# Substitutions in a minibinder against a DUF1330 protein

The target was a bacterial DUF1330 domain-containing protein.

Target sequence: MQTVDIDPAAVLAAASVIPEGQPIVMINLLRYREQADYGGRTEFRPCSGREAYYQRYASVSSRLVMADGAKILWFGDVLGRVIGPPEERWDDALLVEYPSFGTLQRLFANPEYQAAVIHRTAALEDSRLLPAMTSTATVTASGIR

Starting binder sequence: MKLSSYEIFKLLMKVLIKNPDYDNEEAEDFLDWIAKNGEKKSDEEIAEAFEKFVEKIEKEEKQ

Here is the predicted structure of the unmutated complex.
Amino acid sequence: MQTVDIDPAAVLAAASVIPEGQPIVMINLLRYREQADYGGRTEFRPCSGREAYYQRYASVSSRLVMADGAKILWFGDVLGRVIGPPEERWDDALLVEYPSFGTLQRLFANPEYQAAVIHRTAALEDSRLLPAMTSTATVTASGIR
Amino acid sequence: MKLSSYEIFKLLMKVLIKNPDYDNEEAEDFLDWIAKNGEKKSDEEIAEAFEKFVEKIEKEEKQ
């Protein structure tokens, strides 16, 4: 079962329901392999999953999305499970705001990203990448709007 | 100080979250430097580069 690679059909489905020109927050959950798994490729020096993710992948992908206006909102260690399947485990969680879903789509189409994404696949045992939109509800002196 | 790429990235994100008006070009330049140099440079050289980046970000935030 694949949970780490981009699903092009899911990206198109998400794009069809996300308003254009609106900021989105990407919810990331990451579980790293102890050792990066390049599937028999030998051109990459062996390393941990975390090294593959941060040194080889995120150094590139983060630069590309920041060039298009993305901002990190929150980052944290996931310490455990209170509710969920007994086997579910995560290492890190991130919230990253993108100016639009189009920003993420441009990242996925970028050749430099495509060259780097193999390191993300090698680094991760499991992941989630979920688009969310910040709620527009507010509380004022006159009530919820 | 001794920094793995993971620890540097965690510190980078902490600095950026704490200074939300940062110039993305400064973060881009540092990330580009890490991508090119992180496996080649000593921990001291990486720590020094990171400290200079933090000084830049915190100085710009206050201006």
């Amino acid at each position: 079962m694949q949970t780490v690679d981009i699903d092009p059909a899911a990206v198109l489905a998400a794009a069809s329901v996300i308003p254009e020109g609106q900021p989105i927050v990407m919810i990331n959950l990451l579980r790293y392999r102890e050792q990066a798994d390049y599937g028999g490729r030998t051109e990459f020096r062996p390393c941990s999953g975390r090294e593959a993710y941060y040194q080889r992948y995120a150094s590139v992908s983060s630069r590309l999305v920041m060039a298009d206006g993305a901002k990190i909102l929150w980052f944290g260690d996931v310490l455990g499970r209170v509710i969920g399947p007994p086997e579910e485990r995560w290492d890190d969680a991130l919230l990253v705001e993108y100016p639009s879903f189009g920003t993420l789509q441009r990242l996925f189409a970028n050749p430099e990203y495509q060259a780097a994404v193999i390191h993300r696949t090698a680094a991760l045992e499991d992941s989630r990448l979920l688009p969310a939109m910040t709620s527009t509800a507010t509380v004022t002196a006159s009530g919820i709007r | 100080m001794k920094l793995s790429s993971y620890e540097i990235f965690k510190l980078l994100m902490k600095v950026l979250i704490k200074n939300p008006d940062y110039d993305n070009e400064e973060a881009e330049d540092f990330l580009d430097w890490i991508a090119k140099n992180g496996e080649k440079k000593s921990d001291e050289e990486i720590a020094e580069a990171f400290e200079k980046f933090v000084e830049k970000i915190e100085k710009e935030e206050k201006q």

All structures and effects on binding were computed predictions, not measurements.

1. Changing binder methionine 13 to glutamate and alanine 35 to threonine gave a variant predicted to bind far more weakly than the starting design. Met13, in helix 1, had rested among target Ile72, Phe75 and Leu94, and the variant had no reliable bound structure. Burying a charge in that hydrophobic patch was probably costly, although Thr35 may have contributed.

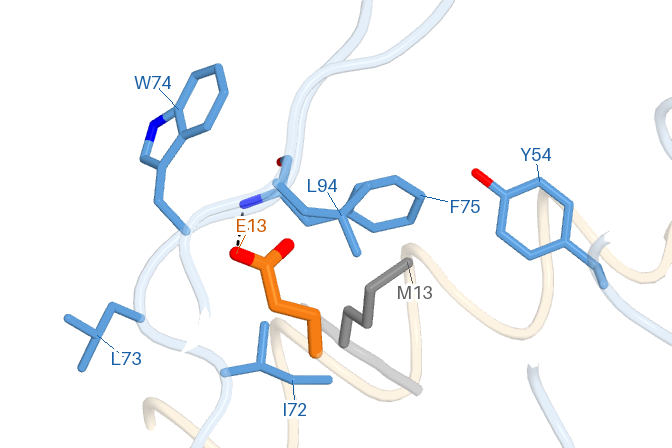
Methionine 13 to glutamate, with the old side chain gray, the new one orange and target residues, including Ile72, Phe75 and Leu94, blue. Dashes in these pictures mark polar contacts in a single prediction; the text counts only contacts that most of the models share.

2. The substitution of tyrosine 22 to leucine, in the loop after the binder's first helix, weakened predicted binding. Tyr22 had lain against target Lys71 and hydrogen-bonded to it through the binder's backbone. Leu22 made no lasting contact, and binder Asn24 also lost its hydrogen bond to Lys71. The starting design remained the current lead.

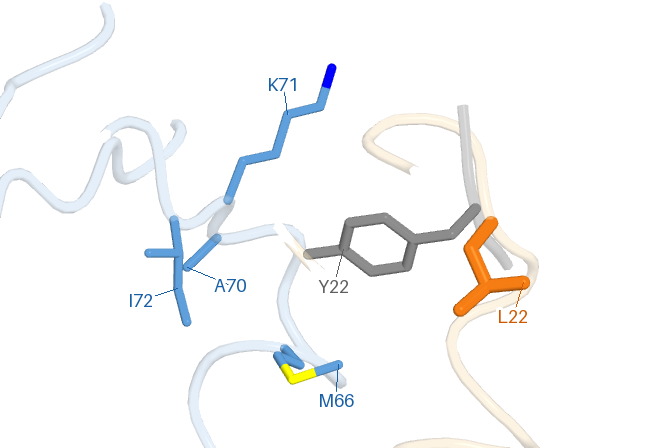
Tyrosine 22 to leucine, beside target Met66, Ala70, Lys71 and Ile72.

3. With alanine 35 changed to leucine in helix 2, the binder was predicted to bind more tightly and became the current lead. Ala35 had only grazed target Gln55 and Ser59, whereas Leu35 leaned on Ser59 and made a backbone hydrogen bond to Gln55. Binder Tyr6 also reached target Tyr32, and binder Tyr22 reached target Ile72, so the gain may have come from a broader adjustment of the fit.

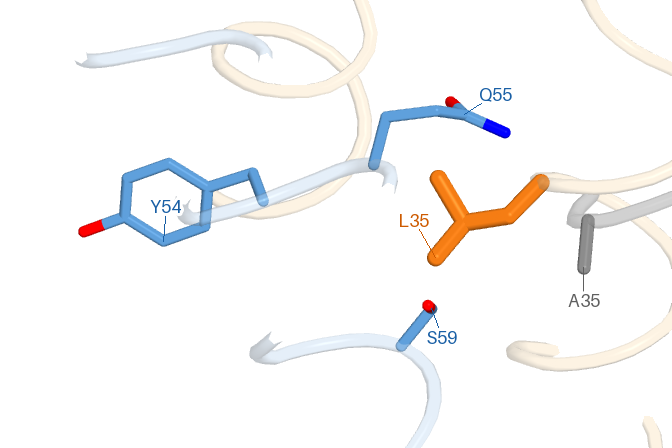
Alanine 35 to leucine near target Gln55 and Ser59, with the old binder superimposed on the new pose.

4. A variant combining serine 5 to methionine with tyrosine 22 to leucine was predicted to bind far more weakly than the current lead. In helix 1, Met5 kept the serine's contact with target Gln55 but not with Tyr54. Leu22 gave up the tyrosine's hydrogen bonds and packing with target Lys71 and Ile72. Variant 2 made the loop substitution the likelier cause.

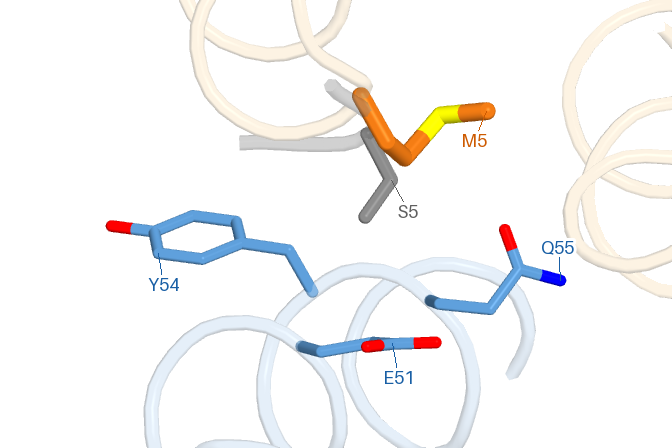
Serine 5 to methionine, beside target Glu51, Tyr54 and Gln55.

5. Predicted binding became much weaker on changing phenylalanine 9 to leucine in helix 1. The ring had sat among target Tyr54, Ala58, Ser62 and Phe75, and without it the binder could not be placed with confidence. Leucine is also hydrophobic, but it probably lacked the size and flat face to fill this site.

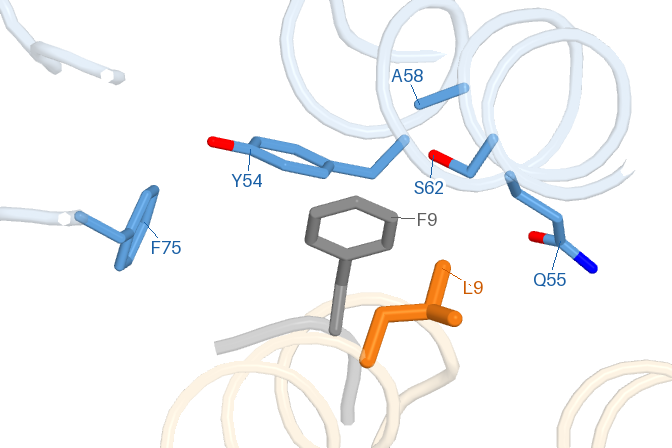
Phenylalanine 9 to leucine, among target Tyr54, Ala58, Ser62 and Phe75.

6. Tyrosine 6 to glutamine, together with leucine 35 to glycine, gave a binder predicted to bind far more weakly. In helix 1, Gln6 still touched target Arg50 and Tyr54 but lost the tyrosine's contact with Tyr32 and its hydrogen bond to Asp92. Gly35 hardly reached target Gln55 and Ser59, and glycine tends to destabilize helices. Either substitution could have been responsible.

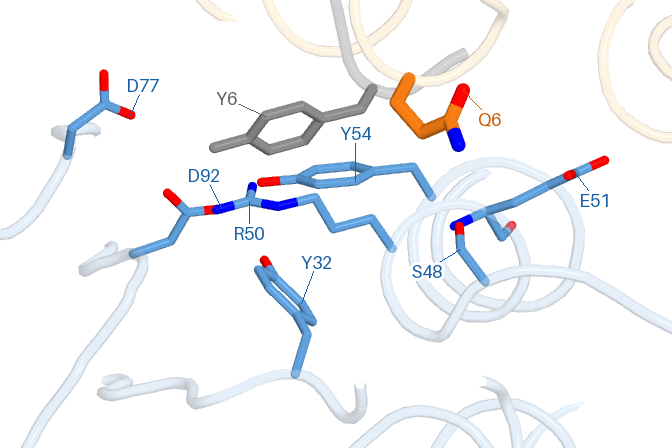
Tyrosine 6 to glutamine, near target Tyr32, Arg50, Tyr54 and Asp92.

7. Tyrosine 22 to leucine, now made alone on the Leu35 lead, weakened predicted binding greatly. Tyr22 had engaged target Lys71 and Ile72, while the variant yielded no dependable model of the complex. This substitution was therefore enough to cause a loss like that of variant 4, without Met5.

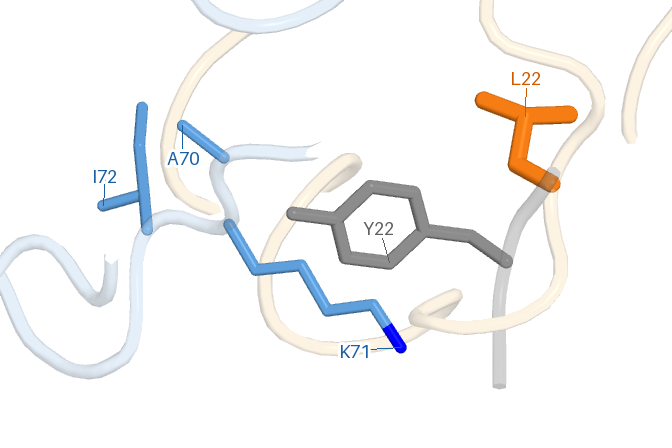
Tyrosine 22 to leucine, next to target Ala70, Lys71 and Ile72.

8. The binder carrying isoleucine 17 to serine and tyrosine 22 to lysine was predicted to bind much more weakly, and its position on the target was uncertain. Ile17, in helix 1, had covered the target strand from Ile72 to Phe75, which a small polar serine would probably do poorly. Lys22 may also have been repelled by target Lys71, but the effects could not be separated.

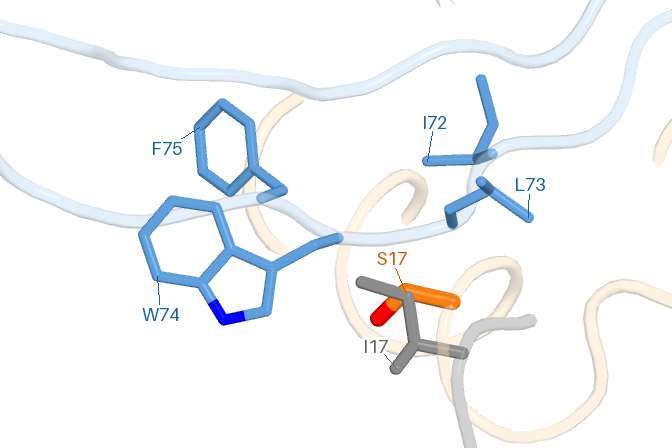
Isoleucine 17 to serine, against target Ile72, Leu73, Trp74 and Phe75.

9. Changing phenylalanine 9 to valine led to far weaker predicted binding. As with leucine, no convincing complex emerged once the ring was removed from between target Tyr54, Ala58, Ser62 and Phe75. Valine is smaller still and less suited to a helix, supporting the inference that this site needed a large side chain.

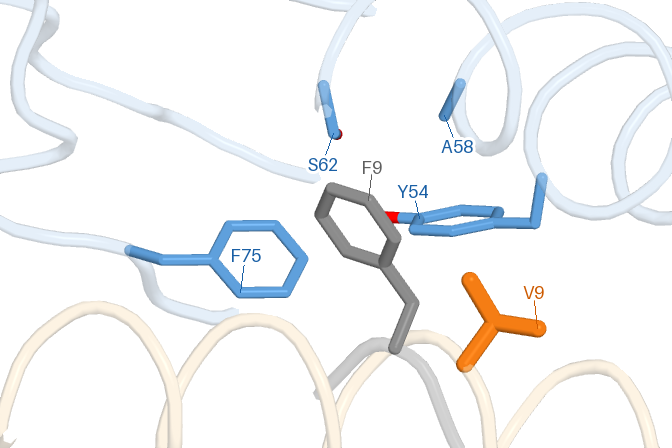
Phenylalanine 9 to valine, among target Tyr54, Ala58, Ser62 and Phe75.

10. Serine 5 to methionine and leucine 35 to alanine produced a variant predicted to bind more tightly, which became the current lead. Met5 touched target Tyr54 and Gln55, as serine had, and Ala35 stayed against target Ser59. Elsewhere, binder Phe9 gained target Ser59 and binder Met13 gained target Leu94. With Ala35 restored, Met5 was the only difference from the starting design and so accounted for the gain over it. Its longer, nonpolar side chain may have covered the same neighbours more fully.

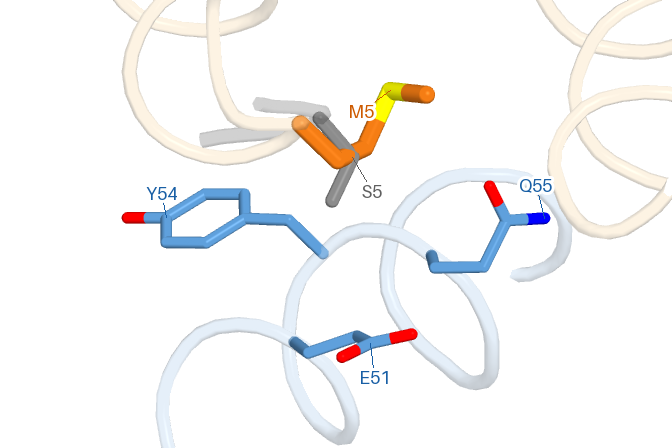
Serine 5 to methionine, alongside target Glu51, Tyr54 and Gln55.

11. Pairing isoleucine 17 to phenylalanine with glycine 38 to leucine made predicted binding far weaker. No bound arrangement was trustworthy. The ring may have been too bulky for the place Ile17 had occupied along target Ile72 to Phe75. Binder Gly38 had only brushed target Gln55, but its loop may have depended on glycine's flexibility.

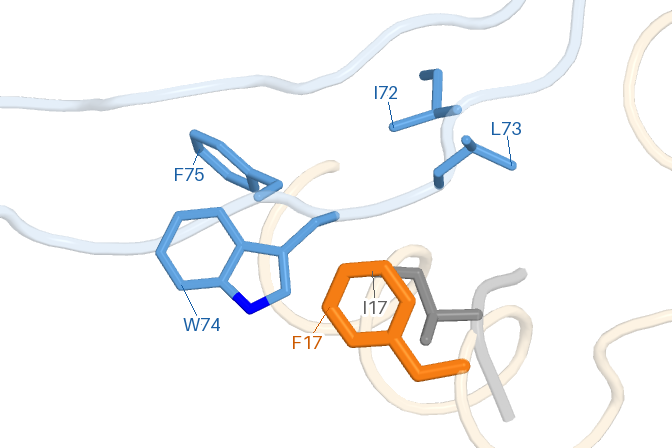
Isoleucine 17 to phenylalanine, against target Ile72, Leu73, Trp74 and Phe75.

12. After the substitution of tyrosine 22 to alanine, the binder was predicted to bind more tightly and took over as the current lead, retaining Met5. Ala22 only skimmed target Lys71, and the backbone hydrogen bond from this position was lost. Target Met66 gained a contact with binder Leu16 and lost its contact with binder Leu31. The aromatic ring was evidently dispensable in this lead, but the contacts did not explain why alanine helped where leucine had hurt.

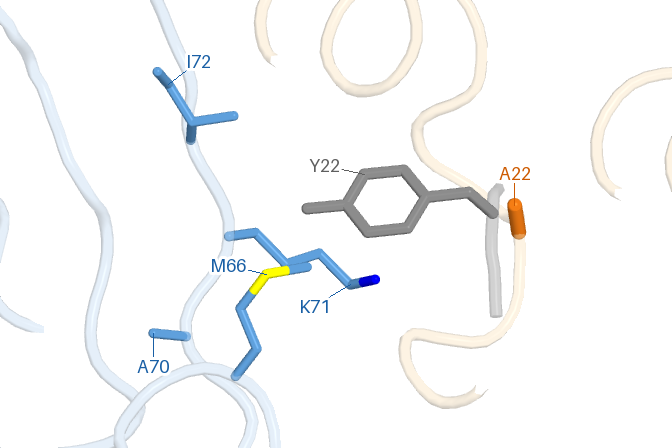
Tyrosine 22 to alanine, beside target Met66, Ala70, Lys71 and Ile72.

13. Tyrosine 6 to glutamate gave a variant predicted to bind far more weakly. Glu6 formed a salt bridge with target Arg50 and still touched Tyr54. However, it no longer reached target Tyr32, and it put a negative charge beside Asp92, the tyrosine's former hydrogen-bond partner. Repulsion and the missing ring probably outweighed the new ion pair.

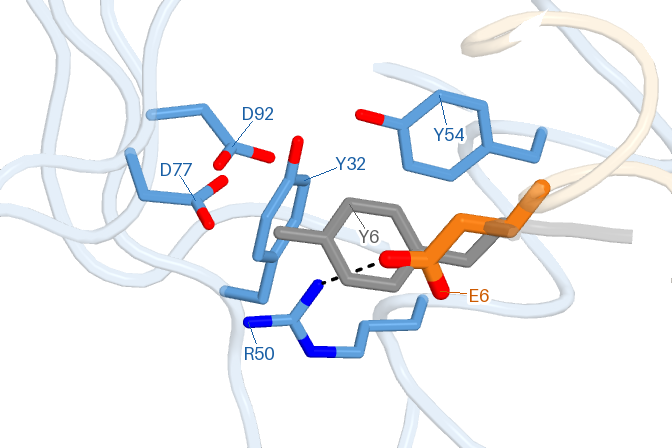
Tyrosine 6 to glutamate, near target Tyr32, Arg50, Tyr54 and Asp92.

14. Predicted binding was weaker with lysine 10 changed to glutamate in helix 1. Both side chains lay against target Phe75, but the lysine's salt bridge to target Asp77 gave way to a close approach of like charges. That reversal was the likely cause, though binder Tyr6 also lost touch with target Tyr32.

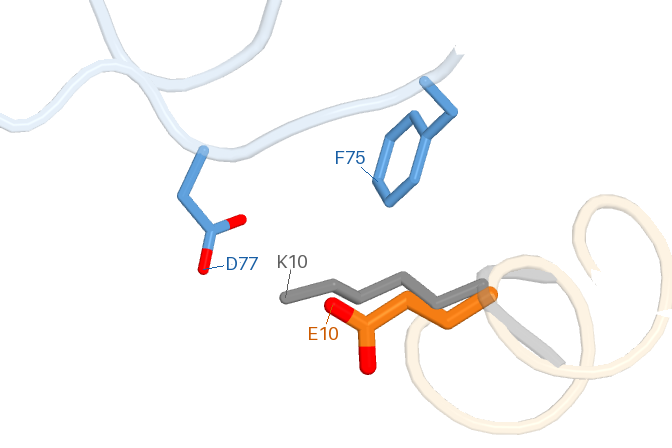
Lysine 10 to glutamate, next to target Phe75 and Asp77.

15. A variant with lysine 10 to arginine and glutamate 28 to aspartate was predicted to bind much more weakly and could not be reliably positioned. Lys10 had paired with target Asp77. Glu28, in helix 2, had contacted target Arg63, Met66 and Ala67, hydrogen-bonding to the backbone of the last. Both substitutions preserved charge, suggesting that length or shape mattered at one or both positions.

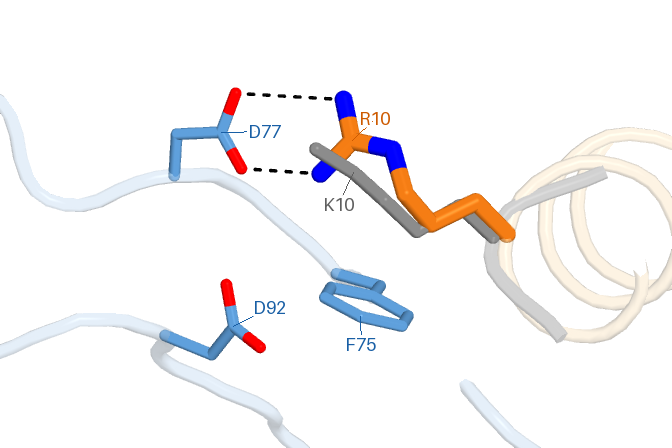
Lysine 10 to arginine, near target Phe75, Asp77 and Asp92.

16. Glutamate 28 to lysine, combined with alanine 35 to leucine, weakened predicted binding sharply. Lys28 stayed against target Met66 and Ala67 but lost the contact with Arg63 and the hydrogen bond to the Ala67 backbone. Leu35 rested on target Ser59, while binder Ile34 lost its backbone hydrogen bond to target Gln55. Since Leu35 had helped in variant 3, repulsion between Lys28 and target Arg63 was a plausible cause, though it was not isolated.

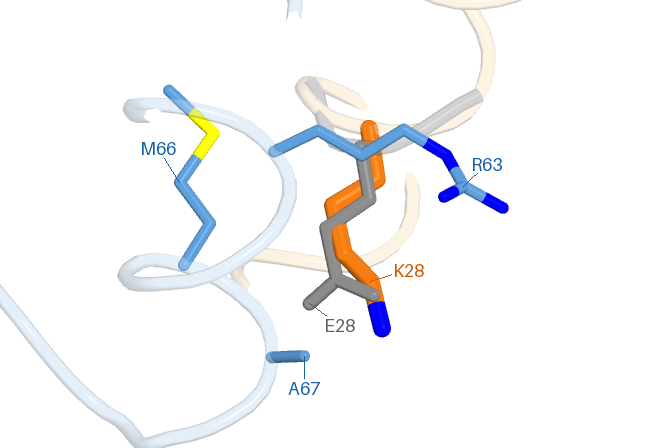
Glutamate 28 to lysine, beside target Arg63, Met66 and Ala67.

17. With phenylalanine 9 changed to tyrosine, the binder was predicted to bind more weakly. The ring remained against target Tyr54 and Ala58, lost Ser59, and gained hydrogen bonds to Ser62 and the Ala58 backbone. Those bonds may not have repaid the cost of burying a hydroxyl group. The loss was milder than with leucine or valine, consistent with a preference for an aromatic ring.

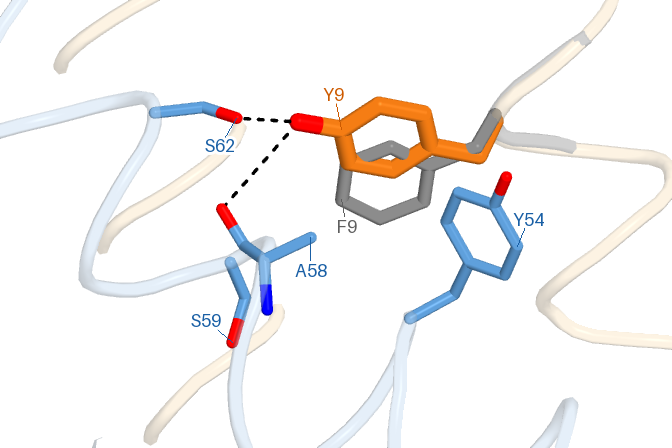
Phenylalanine 9 to tyrosine, among target Tyr54, Ala58, Ser59 and Ser62.

The best design overall was variant 12, which carried serine 5 to methionine and tyrosine 22 to alanine. It was predicted to bind far more tightly than the starting design, with a confidently modelled interface.

Final binder sequence: MKLSMYEIFKLLMKVLIKNPDADNEEAEDFLDWIAKNGEKKSDEEIAEAFEKFVEKIEKEEKQ

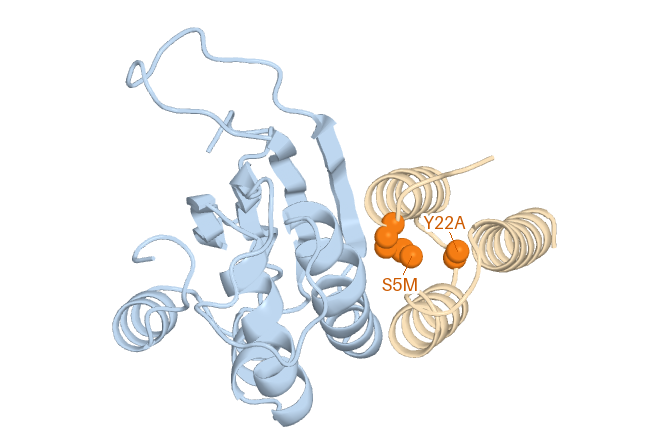
The final complex, with the target pale blue, the binder pale orange and the side chains that differ from the start as orange spheres.

The predictions favored a binder whose first helix presented a largely hydrophobic face. Met5 lay against target Tyr54 and Gln55, Tyr6 combined ring contacts with a hydrogen bond to target Asp92, and Phe9 supplied a nonpolar aromatic ring beside target Tyr54 and Ala58. Lys10 added a positive charge next to target Asp77. The nonpolar Met13 and Ile17 covered the target strand around Ile72, although both were changed only in paired substitutions.

On helix 2, the models favored keeping the acidic Glu28 near target Arg63, again on evidence from paired substitutions. Binder Asn24, Asp32 and the loop residue Glu39 made hydrogen bonds or salt bridges but were never varied. Alanine was preferred at binder position 22 and sufficed at 35. The single substitutions to avoid in the binder were glutamate at 6 or 10, leucine, valine or tyrosine at 9, and leucine at 22.